An arginine in the middle of three consecutive arginines marked out this site on a MarR family transcriptional regulator from Planktomarina. It sat on a strongly basic loop, while a neighboring helical surface offered a mix of nonpolar and charged side chains.

Target sequence: MTKIPEHHPSPDLEGLIGYNLKRAYVTVSDDFRRALKHDNLSPRLFSALALVKAHPGLSQSALARQLGIERSGIVAMIDELEGRGYVIRKPVPQDRRRQALQLTPAGEEAYKIALGKVQAHEARLLGGLDAGQRDALISILQKIRYQKT

Starting binder, a 74-residue minibinder: DREEIRRFLLREMGDLLKKMDELADLIEEVEARIKSGGGTEEDRRRLREYDRRWKAVEKADMAVLREYRALVAQ

Predicted structure:
Amino acid sequence: MTKIPEHHPSPDLEGLIGYNLKRAYVTVSDDFRRALKHDNLSPRLFSALALVKAHPGLSQSALARQLGIERSGIVAMIDELEGRGYVIRKPVPQDRRRQALQLTPAGEEAYKIALGKVQAHEARLLGGLDAGQRDALISILQKIRYQKT
Amino acid sequence: DREEIRRFLLREMGDLLKKMDELADLIEEVEARIKSGGGTEEDRRRLREYDRRWKAVEKADMAVLREYRALVAQ
């Protein structure tokens, strides 16, 4: 019986940037999830904490747009984070009808711990890249991310 | 089944959030006119109506959220 080669699925696919990005993301995402297993934080949940910390007063809808998810997804996510005691909703001082997302002290601490683990995971996973290569990779990925389509 | 109800409640809350977004835009527009000194009595009447709708949507959202939380706690 012939086994499919593990590292050579298709020469045509191997030449595509999109294919390689997907395969690289799988590796990075899997290691990320292992690094945060005991924190029970997915990449998306971690990103939500980071965005709320960076932008005090962010609305749920604004967070959904930043994460690229639908409103039904963000309400589930925020309910989960509230249930863990990481996020609260606060009335905006000049408009009590509007509610803004804010990290609690527990959410701040959980984010700080998780960020340290994420940084360590990337340092470990990408240790074969020097600082110049890492900077160039980030720059290239950001150019792709901000491309108008 | 439970998963269908869960998805339905999440969709309901998503729709209510959309309504709150739309009301927030309307309120912001009217408030800007009033603060600039260009506000009319019609603008103030509209603001009162938008506030009533906001409270109704918020109350509905909290009711759906209670159902959702009760469901996922089981």

All structures and binding effects described here were computed, and only experiments could confirm them. Each mutant was compared with the template, meaning the best design up to that point.

In the starting model, the binder's first helix ran from the target's Ala76 and Val75, past Arg71 and Ser61, to Arg97 and Arg98 in the loop. Its second helix reached Arg97 at one end of the site and Asp79 and Glu82 at the other.

## Arginine 2 to lysine

Changing the binder's arginine 2 to lysine was computed to be neutral. This position at the start of the first helix had no lasting target contact with either side chain, and the positive charge was preserved. The template was kept.

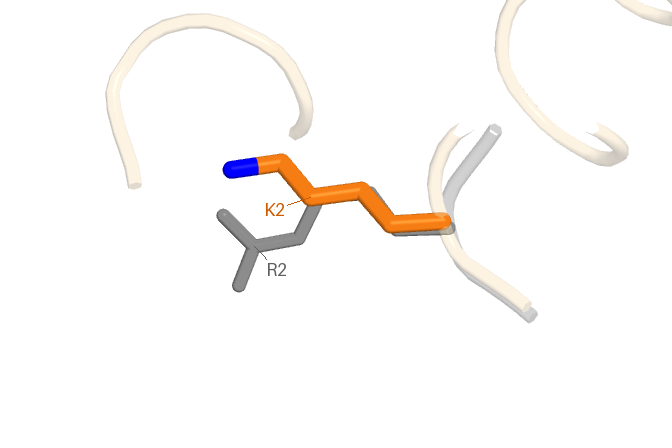
Arginine 2 to lysine, with the old side chain in gray, the new one in orange and no target residue near enough to appear in blue. Throughout, dashed lines are the polar contacts of just the one model drawn; the text counts only contacts that most of the models share.

## Glutamate 28 to glutamine, aspartate 51 to asparagine

Replacing glutamate 28 with glutamine and aspartate 51 with asparagine was computed to be strongly unfavorable. The mutant could not be placed reliably on the target. In the template, Glu28 on the first helix had grazed the target's Arg98, and Asp51 on the second had formed a salt bridge with Arg97. Removing negative charge opposite the basic loop was a plausible cause, but this pair alone could not apportion the loss.

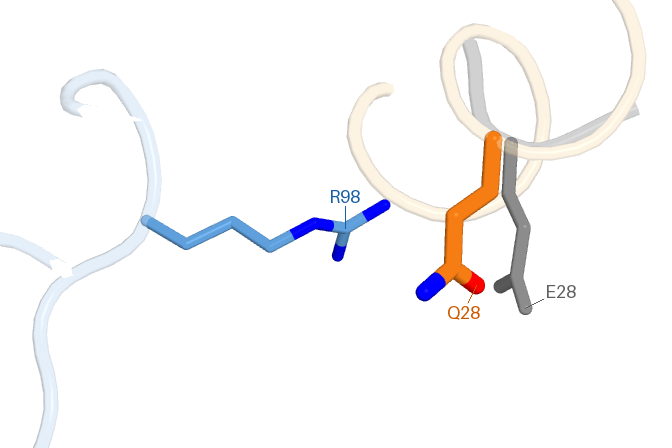
Glutamate 28 to glutamine near the target's Arg98, with the mutant overlaid on the template's pose.

## Aspartate 21 to histidine

The substitution of aspartate 21 to histidine was computed to be highly unfavorable. Midway along the first helix, Asp21 had hydrogen-bonded to the target's Ser61 and paired with Arg71. With a bulkier, largely uncharged ring in its place, no dependable binding mode emerged, suggesting a need for the compact carboxylate.

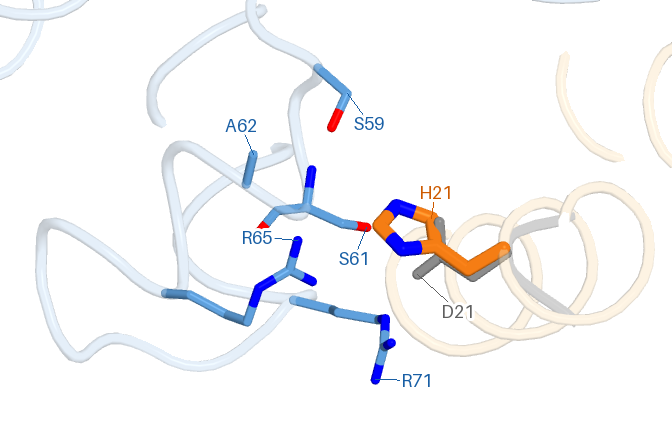
Aspartate 21 to histidine, overlaid on the template's pose beside the target's Ser59, Ser61, Ala62, Arg65 and Arg71.

## Lysine 18 to glycine

Lysine 18 to glycine was computed to be favorable, and this mutant became the template. Lys18 had lain against the target's Arg71, which the glycine only brushed. Removing a long cationic side chain from beside an arginine may have relieved crowding or repulsion, enough to offset glycine's usual cost in a helix.

The surrounding contacts changed in mixed ways. The binder's Leu17 gained contact with the target's Gln60, but Asp21 lost its salt bridge to Arg71. The binder's Glu28 and Arg69 also came near target residues of their own charge, Asp95 and Arg89 respectively.

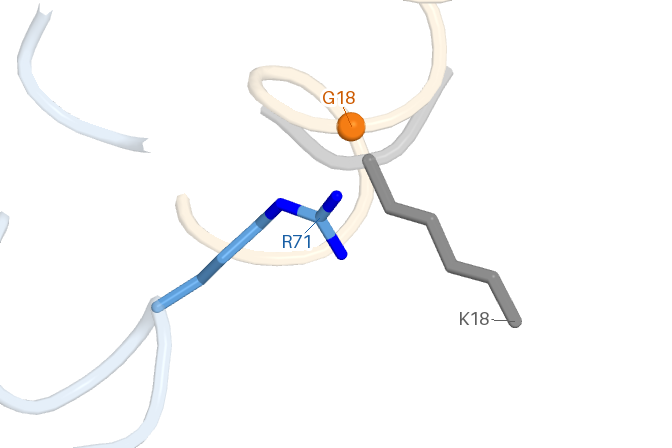
Lysine 18 to glycine beside the target's Arg71.

## Serine 36 to alanine

For serine 36 to alanine, the computed effect was negligible. Neither residue engaged the target from this far end of the first helix, so the hydroxyl had no interface role to lose. The template retained serine.

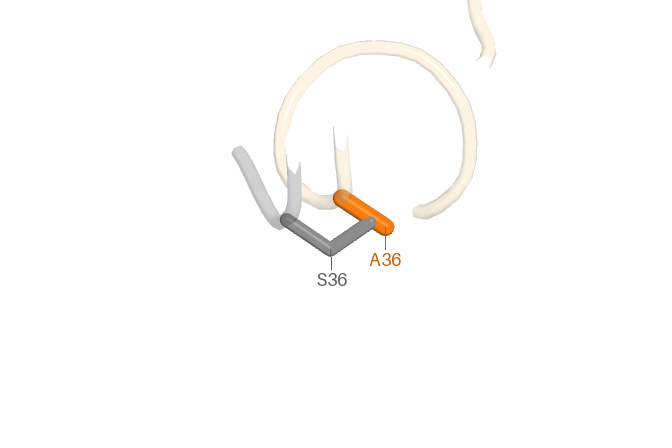
Serine 36 to alanine, with no target residue close enough to draw.

## Aspartate 25 to glutamine

Turning aspartate 25 into glutamine was computed to be unfavorable. The template's Asp25, on the first helix, formed a salt bridge with the target's Arg98, whereas the neutral glutamine found no steady partner. The binder's Asp21 regained its pairing with Arg71, and Glu28 no longer sat close to the target's Asp95, but these changes apparently did not repay the loss. Aspartate stayed.

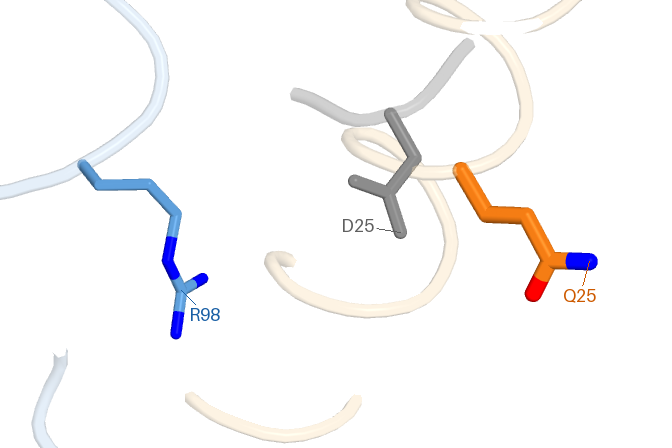
Aspartate 25 to glutamine beside the target's Arg98.

## Aspartate 25 to asparagine, glutamate 31 to methionine

Together, aspartate 25 to asparagine and glutamate 31 to methionine were computed to be very unfavorable. The two first-helix acids had formed salt bridges with the target's Arg98 and Arg97 respectively, and without them the mutant's placement was uncertain. This again suggested that the loop needed opposing negative charge, although the separate costs were unknown.

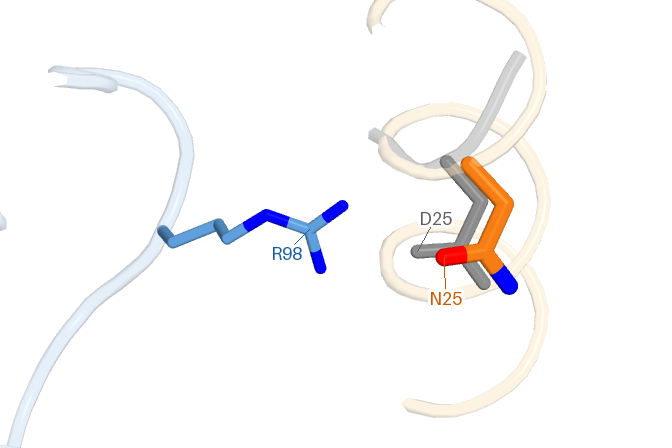
Aspartate 25 to asparagine near the target's Arg98, with the mutant overlaid on the template's pose.

## Arginine 11 to histidine

Arginine 11 to histidine made no clear computed difference. Both side chains merely skimmed the target's Ser72 from the first helix, a contact probably too marginal for size or charge to matter. The substitution was not carried forward.

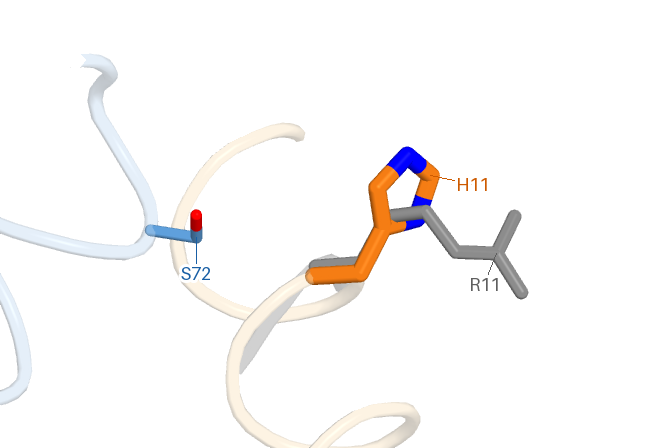
Arginine 11 to histidine near the target's Ser72.

## Methionine 13 to leucine, glutamate 28 to glutamine

The combination of methionine 13 to leucine and glutamate 28 to glutamine was computed to be favorable, and both entered the template. Leucine preserved methionine's nonpolar contact with the target's Val75. Glu28 had formed a salt bridge with the target's Arg98 while lying close to the acidic Asp95; glutamine hydrogen-bonded to Arg98 without that like-charge pairing.

An amide plausibly suited this spot between opposite charges, but either substitution could have supplied the gain. Its acceptance here also pointed toward the loss of Asp51 as the problem in the earlier double mutant, though the templates differed.

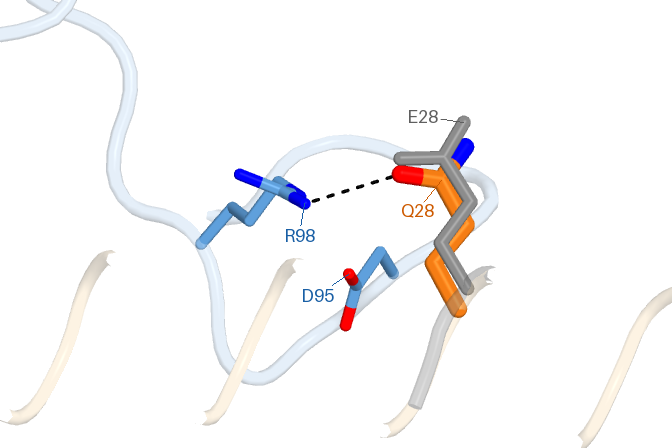
Glutamate 28 to glutamine beside the target's Asp95 and Arg98.

## Arginine 69 to methionine

A large unfavorable effect was computed for arginine 69 to methionine. From the second helix, Arg69 had formed salt bridges with the target's Asp79 and Glu82, while also lying near Arg89. The methionine mutant had no trustworthy docked arrangement. Attraction to the acidic patch seemed to matter much more than any repulsion from the nearby arginine.

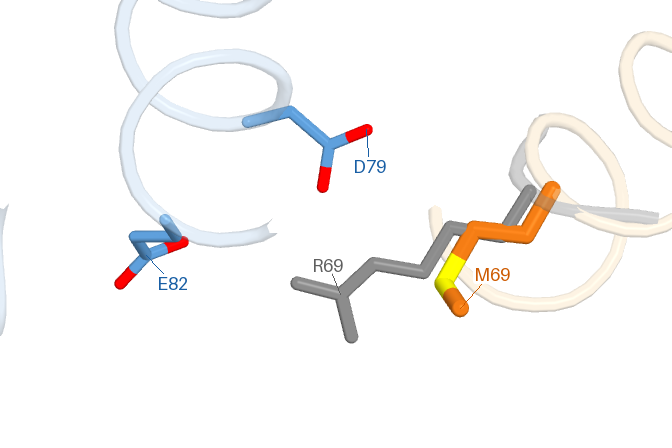
Arginine 69 to methionine, overlaid on the template's pose beside the target's Asp79 and Glu82.

## Leucine 13 to isoleucine

Exchanging leucine 13 for isoleucine was computed to be unfavorable, so leucine remained. Both rested against the target's Val75. In the mutant, the binder's Leu10 also reached Val75 and the Gly14 backbone hydrogen-bonded to the target's Arg71, but Leu17 lost its contact with that arginine. Isoleucine branches close to the backbone, which may have shifted how the helix sat.

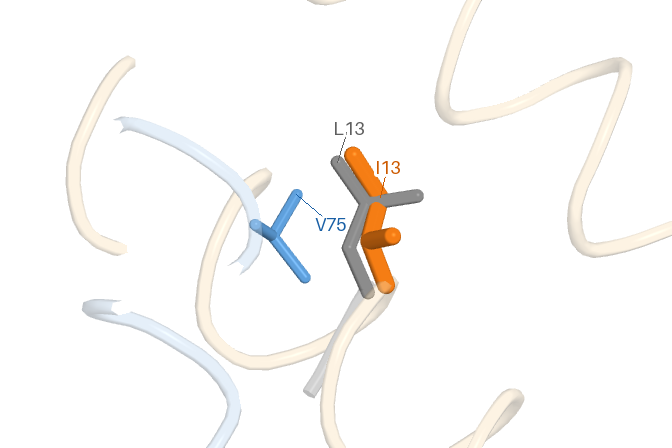
Leucine 13 to isoleucine against the target's Val75.

## Leucine 17 to aspartate

Leucine 17 to aspartate was computed to be severely unfavorable. This first-helix leucine had nestled against the target's Gln60 and Arg71, and the mutant yielded no convincing complex. Although an arginine might seem to invite an acid, its side chain also offers a surface for nonpolar packing, which a short, charged aspartate would probably cover poorly.

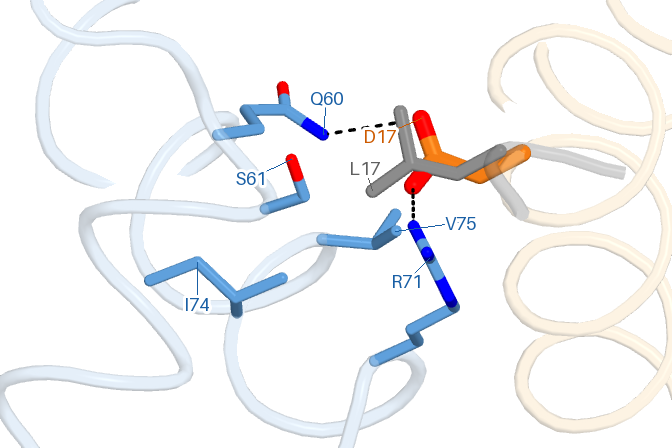
Leucine 17 to aspartate among the target's Gln60, Ser61, Arg71, Ile74 and Val75.

## Isoleucine 27 to alanine

Shortening isoleucine 27 to alanine was computed to be favorable, and the mutant took over as the template. Like isoleucine, alanine touched the target's Arg97 from the first helix. The binder's Trp54 gained a hydrogen bond to the Arg97 backbone, while Ala24 lost its backbone hydrogen bond to Arg98. The smaller side chain may have let the loop settle more comfortably against the tryptophan, and alanine also suits helices well.

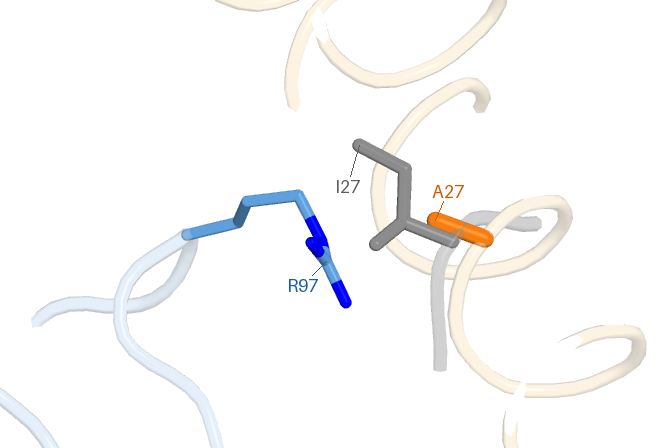
Isoleucine 27 to alanine beside the target's Arg97.

## Leucine 13 to alanine

The computed outcome of leucine 13 to alanine was essentially unchanged. Alanine still met the target's Val75, and the binder's Leu10 joined that contact, perhaps making up for the missing bulk. A large side chain thus appeared unnecessary here, but the template kept leucine.

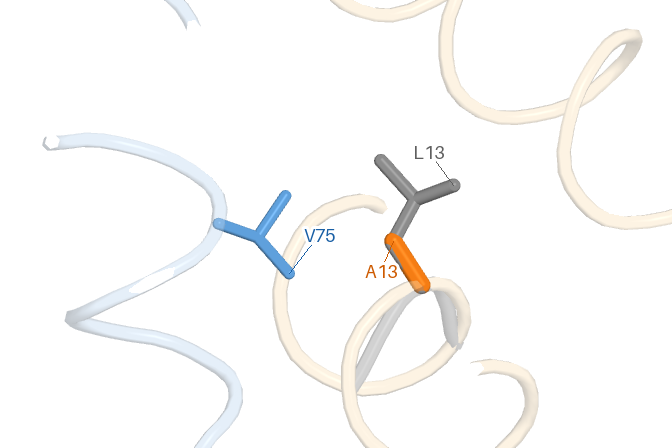
Leucine 13 to alanine against the target's Val75.

## Leucine 13 to tyrosine

Enlarging leucine 13 to tyrosine was computed to be strongly unfavorable. Tyrosine maintained contact with the target's Val75 and added a hydrogen bond to Arg89, while the binder's Leu10 also reached Val75. These contacts did not explain the decline. One possibility was that the position accommodated small or flexible side chains better than a rigid ring or a branch near the backbone.

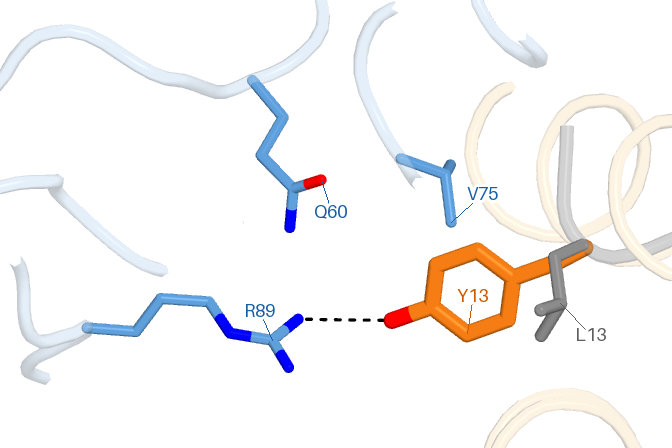
Leucine 13 to tyrosine among the target's Gln60, Val75 and Arg89.

## Aspartate 21 to serine

With aspartate 21 changed to serine, the computed effect was highly unfavorable. Serine preserved the hydrogen bond to the target's Ser61. Elsewhere, the binder's Gly14 backbone bonded to Arg71, Arg69 leaned against Asp79, and Glu31 came near the like-charged Asp95.

Since both serine and histidine fared badly, the negative charge at position 21 probably mattered, even though the template no longer showed a direct salt bridge to Arg71.

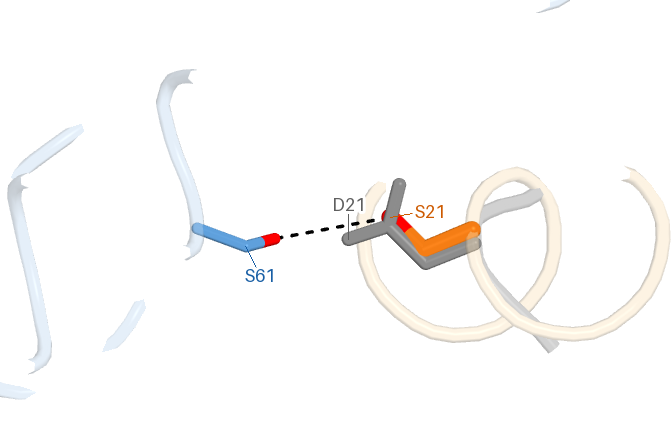
Aspartate 21 to serine beside the target's Ser61.

## Valine 72 to lysine

Valine 72 to lysine was computed to be about neutral. The valine, near the end of the second helix, had no steady target contact, whereas lysine formed salt bridges with the target's Asp79 and Glu80. Such peripheral pairs may gain little once the costs of shedding water and restraining a flexible side chain are paid. The template did not change.

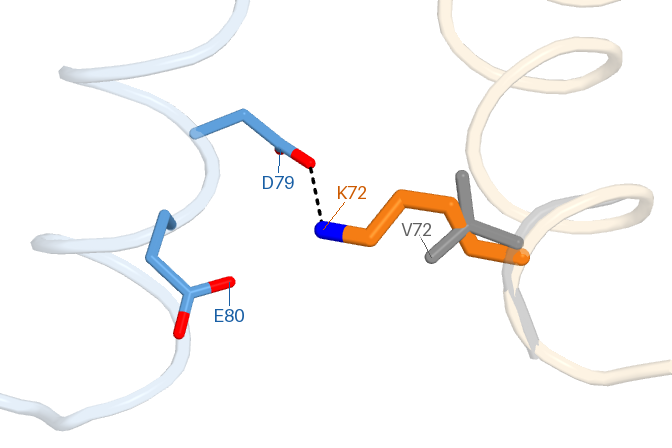
Valine 72 to lysine beside the target's Asp79 and Glu80.

## Leucine 17 to glutamate, tryptophan 54 to phenylalanine

Pairing leucine 17 to glutamate with tryptophan 54 to phenylalanine was computed to be very unfavorable. Position 17 traded its packing against the target's Arg71 for a hydrogen bond to Gln60. Phenylalanine still lay against Arg97 but, lacking the indole NH, could not bond to its backbone. The binder's Arg69 was no longer close to the target's Arg89.

The result echoed that of aspartate at position 17, but either substitution, or both, could have been responsible.

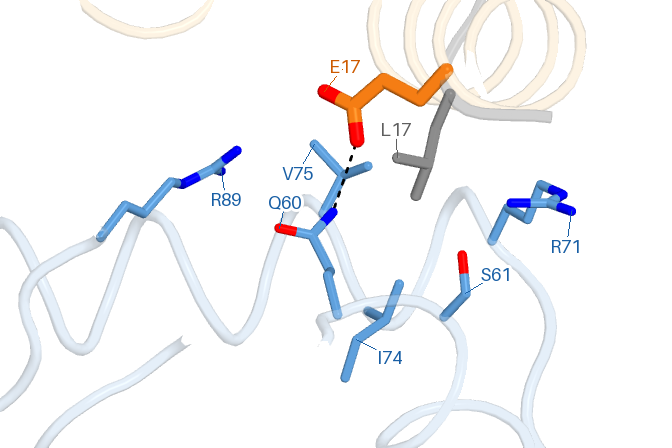
Leucine 17 to glutamate among the target's Gln60, Ser61, Arg71, Ile74, Val75 and Arg89.

## Glutamate 29 to alanine

No meaningful change was computed for glutamate 29 to alanine, and it was not adopted. Neither side chain held a target contact, although the binder's Arg69 gained some packing against the target's Asp79. Unlike the first-helix acids that engaged the loop, this one appeared dispensable.

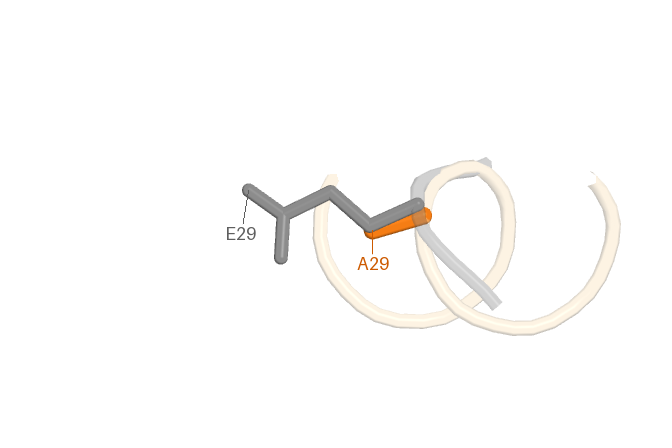
Glutamate 29 to alanine, with no target residue within drawing range.

## The resulting design and the target's preferences

The best design carried methionine 13 to leucine, lysine 18 to glycine, isoleucine 27 to alanine and glutamate 28 to glutamine. It was computed to be far more favorable than the start, with a confidently predicted interface.

Final binder: DREEIRRFLLRELGDLLGKMDELADLAQEVEARIKSGGGTEEDRRRLREYDRRWKAVEKADMAVLREYRALVAQ

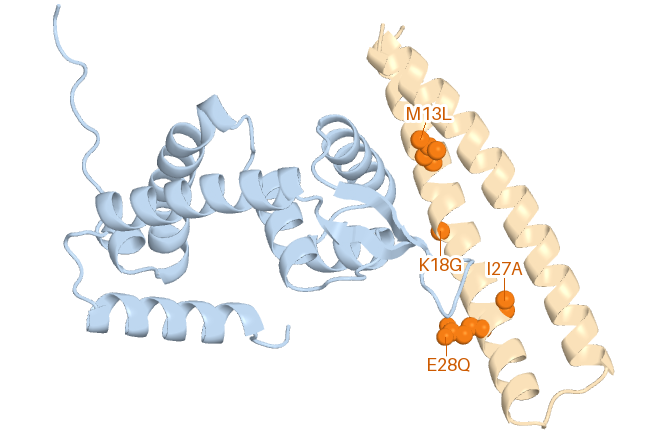
The final complex, with the target in pale blue, the binder in pale orange and side chains that differ from the start as orange spheres.

The predictions favored acidic binder residues facing the target's basic loop: Asp25 for Arg98, Glu31 for Arg97, and Asp51 for Arg96 and Arg97, though Glu31 and Asp51 were only changed in double mutants. Around Arg97, they favored a small residue at position 27, with Trp54 supplying an aromatic face and a hydrogen bond to the loop backbone. Neutral Gln28 fitted between the target's Asp95 and Arg98.

In the middle of the site, the models preferred Asp21 by the target's Ser61, nonpolar Leu17 against Arg71, and glycine over lysine at position 18. Leucine or alanine at position 13 suited the target's Val75, with Leu10 covering Ala76. At the acidic end, the binder's Arg69 paired with Asp79 and Glu82, supported by Tyr68 against Asp79.

The predictions argued against removing the charge at binder positions 21, 25 or 69, placing an acid at 17, or putting isoleucine or tyrosine at 13. Substitutions away from the interface, and extra salt bridges at its edge, brought no clear computed benefit.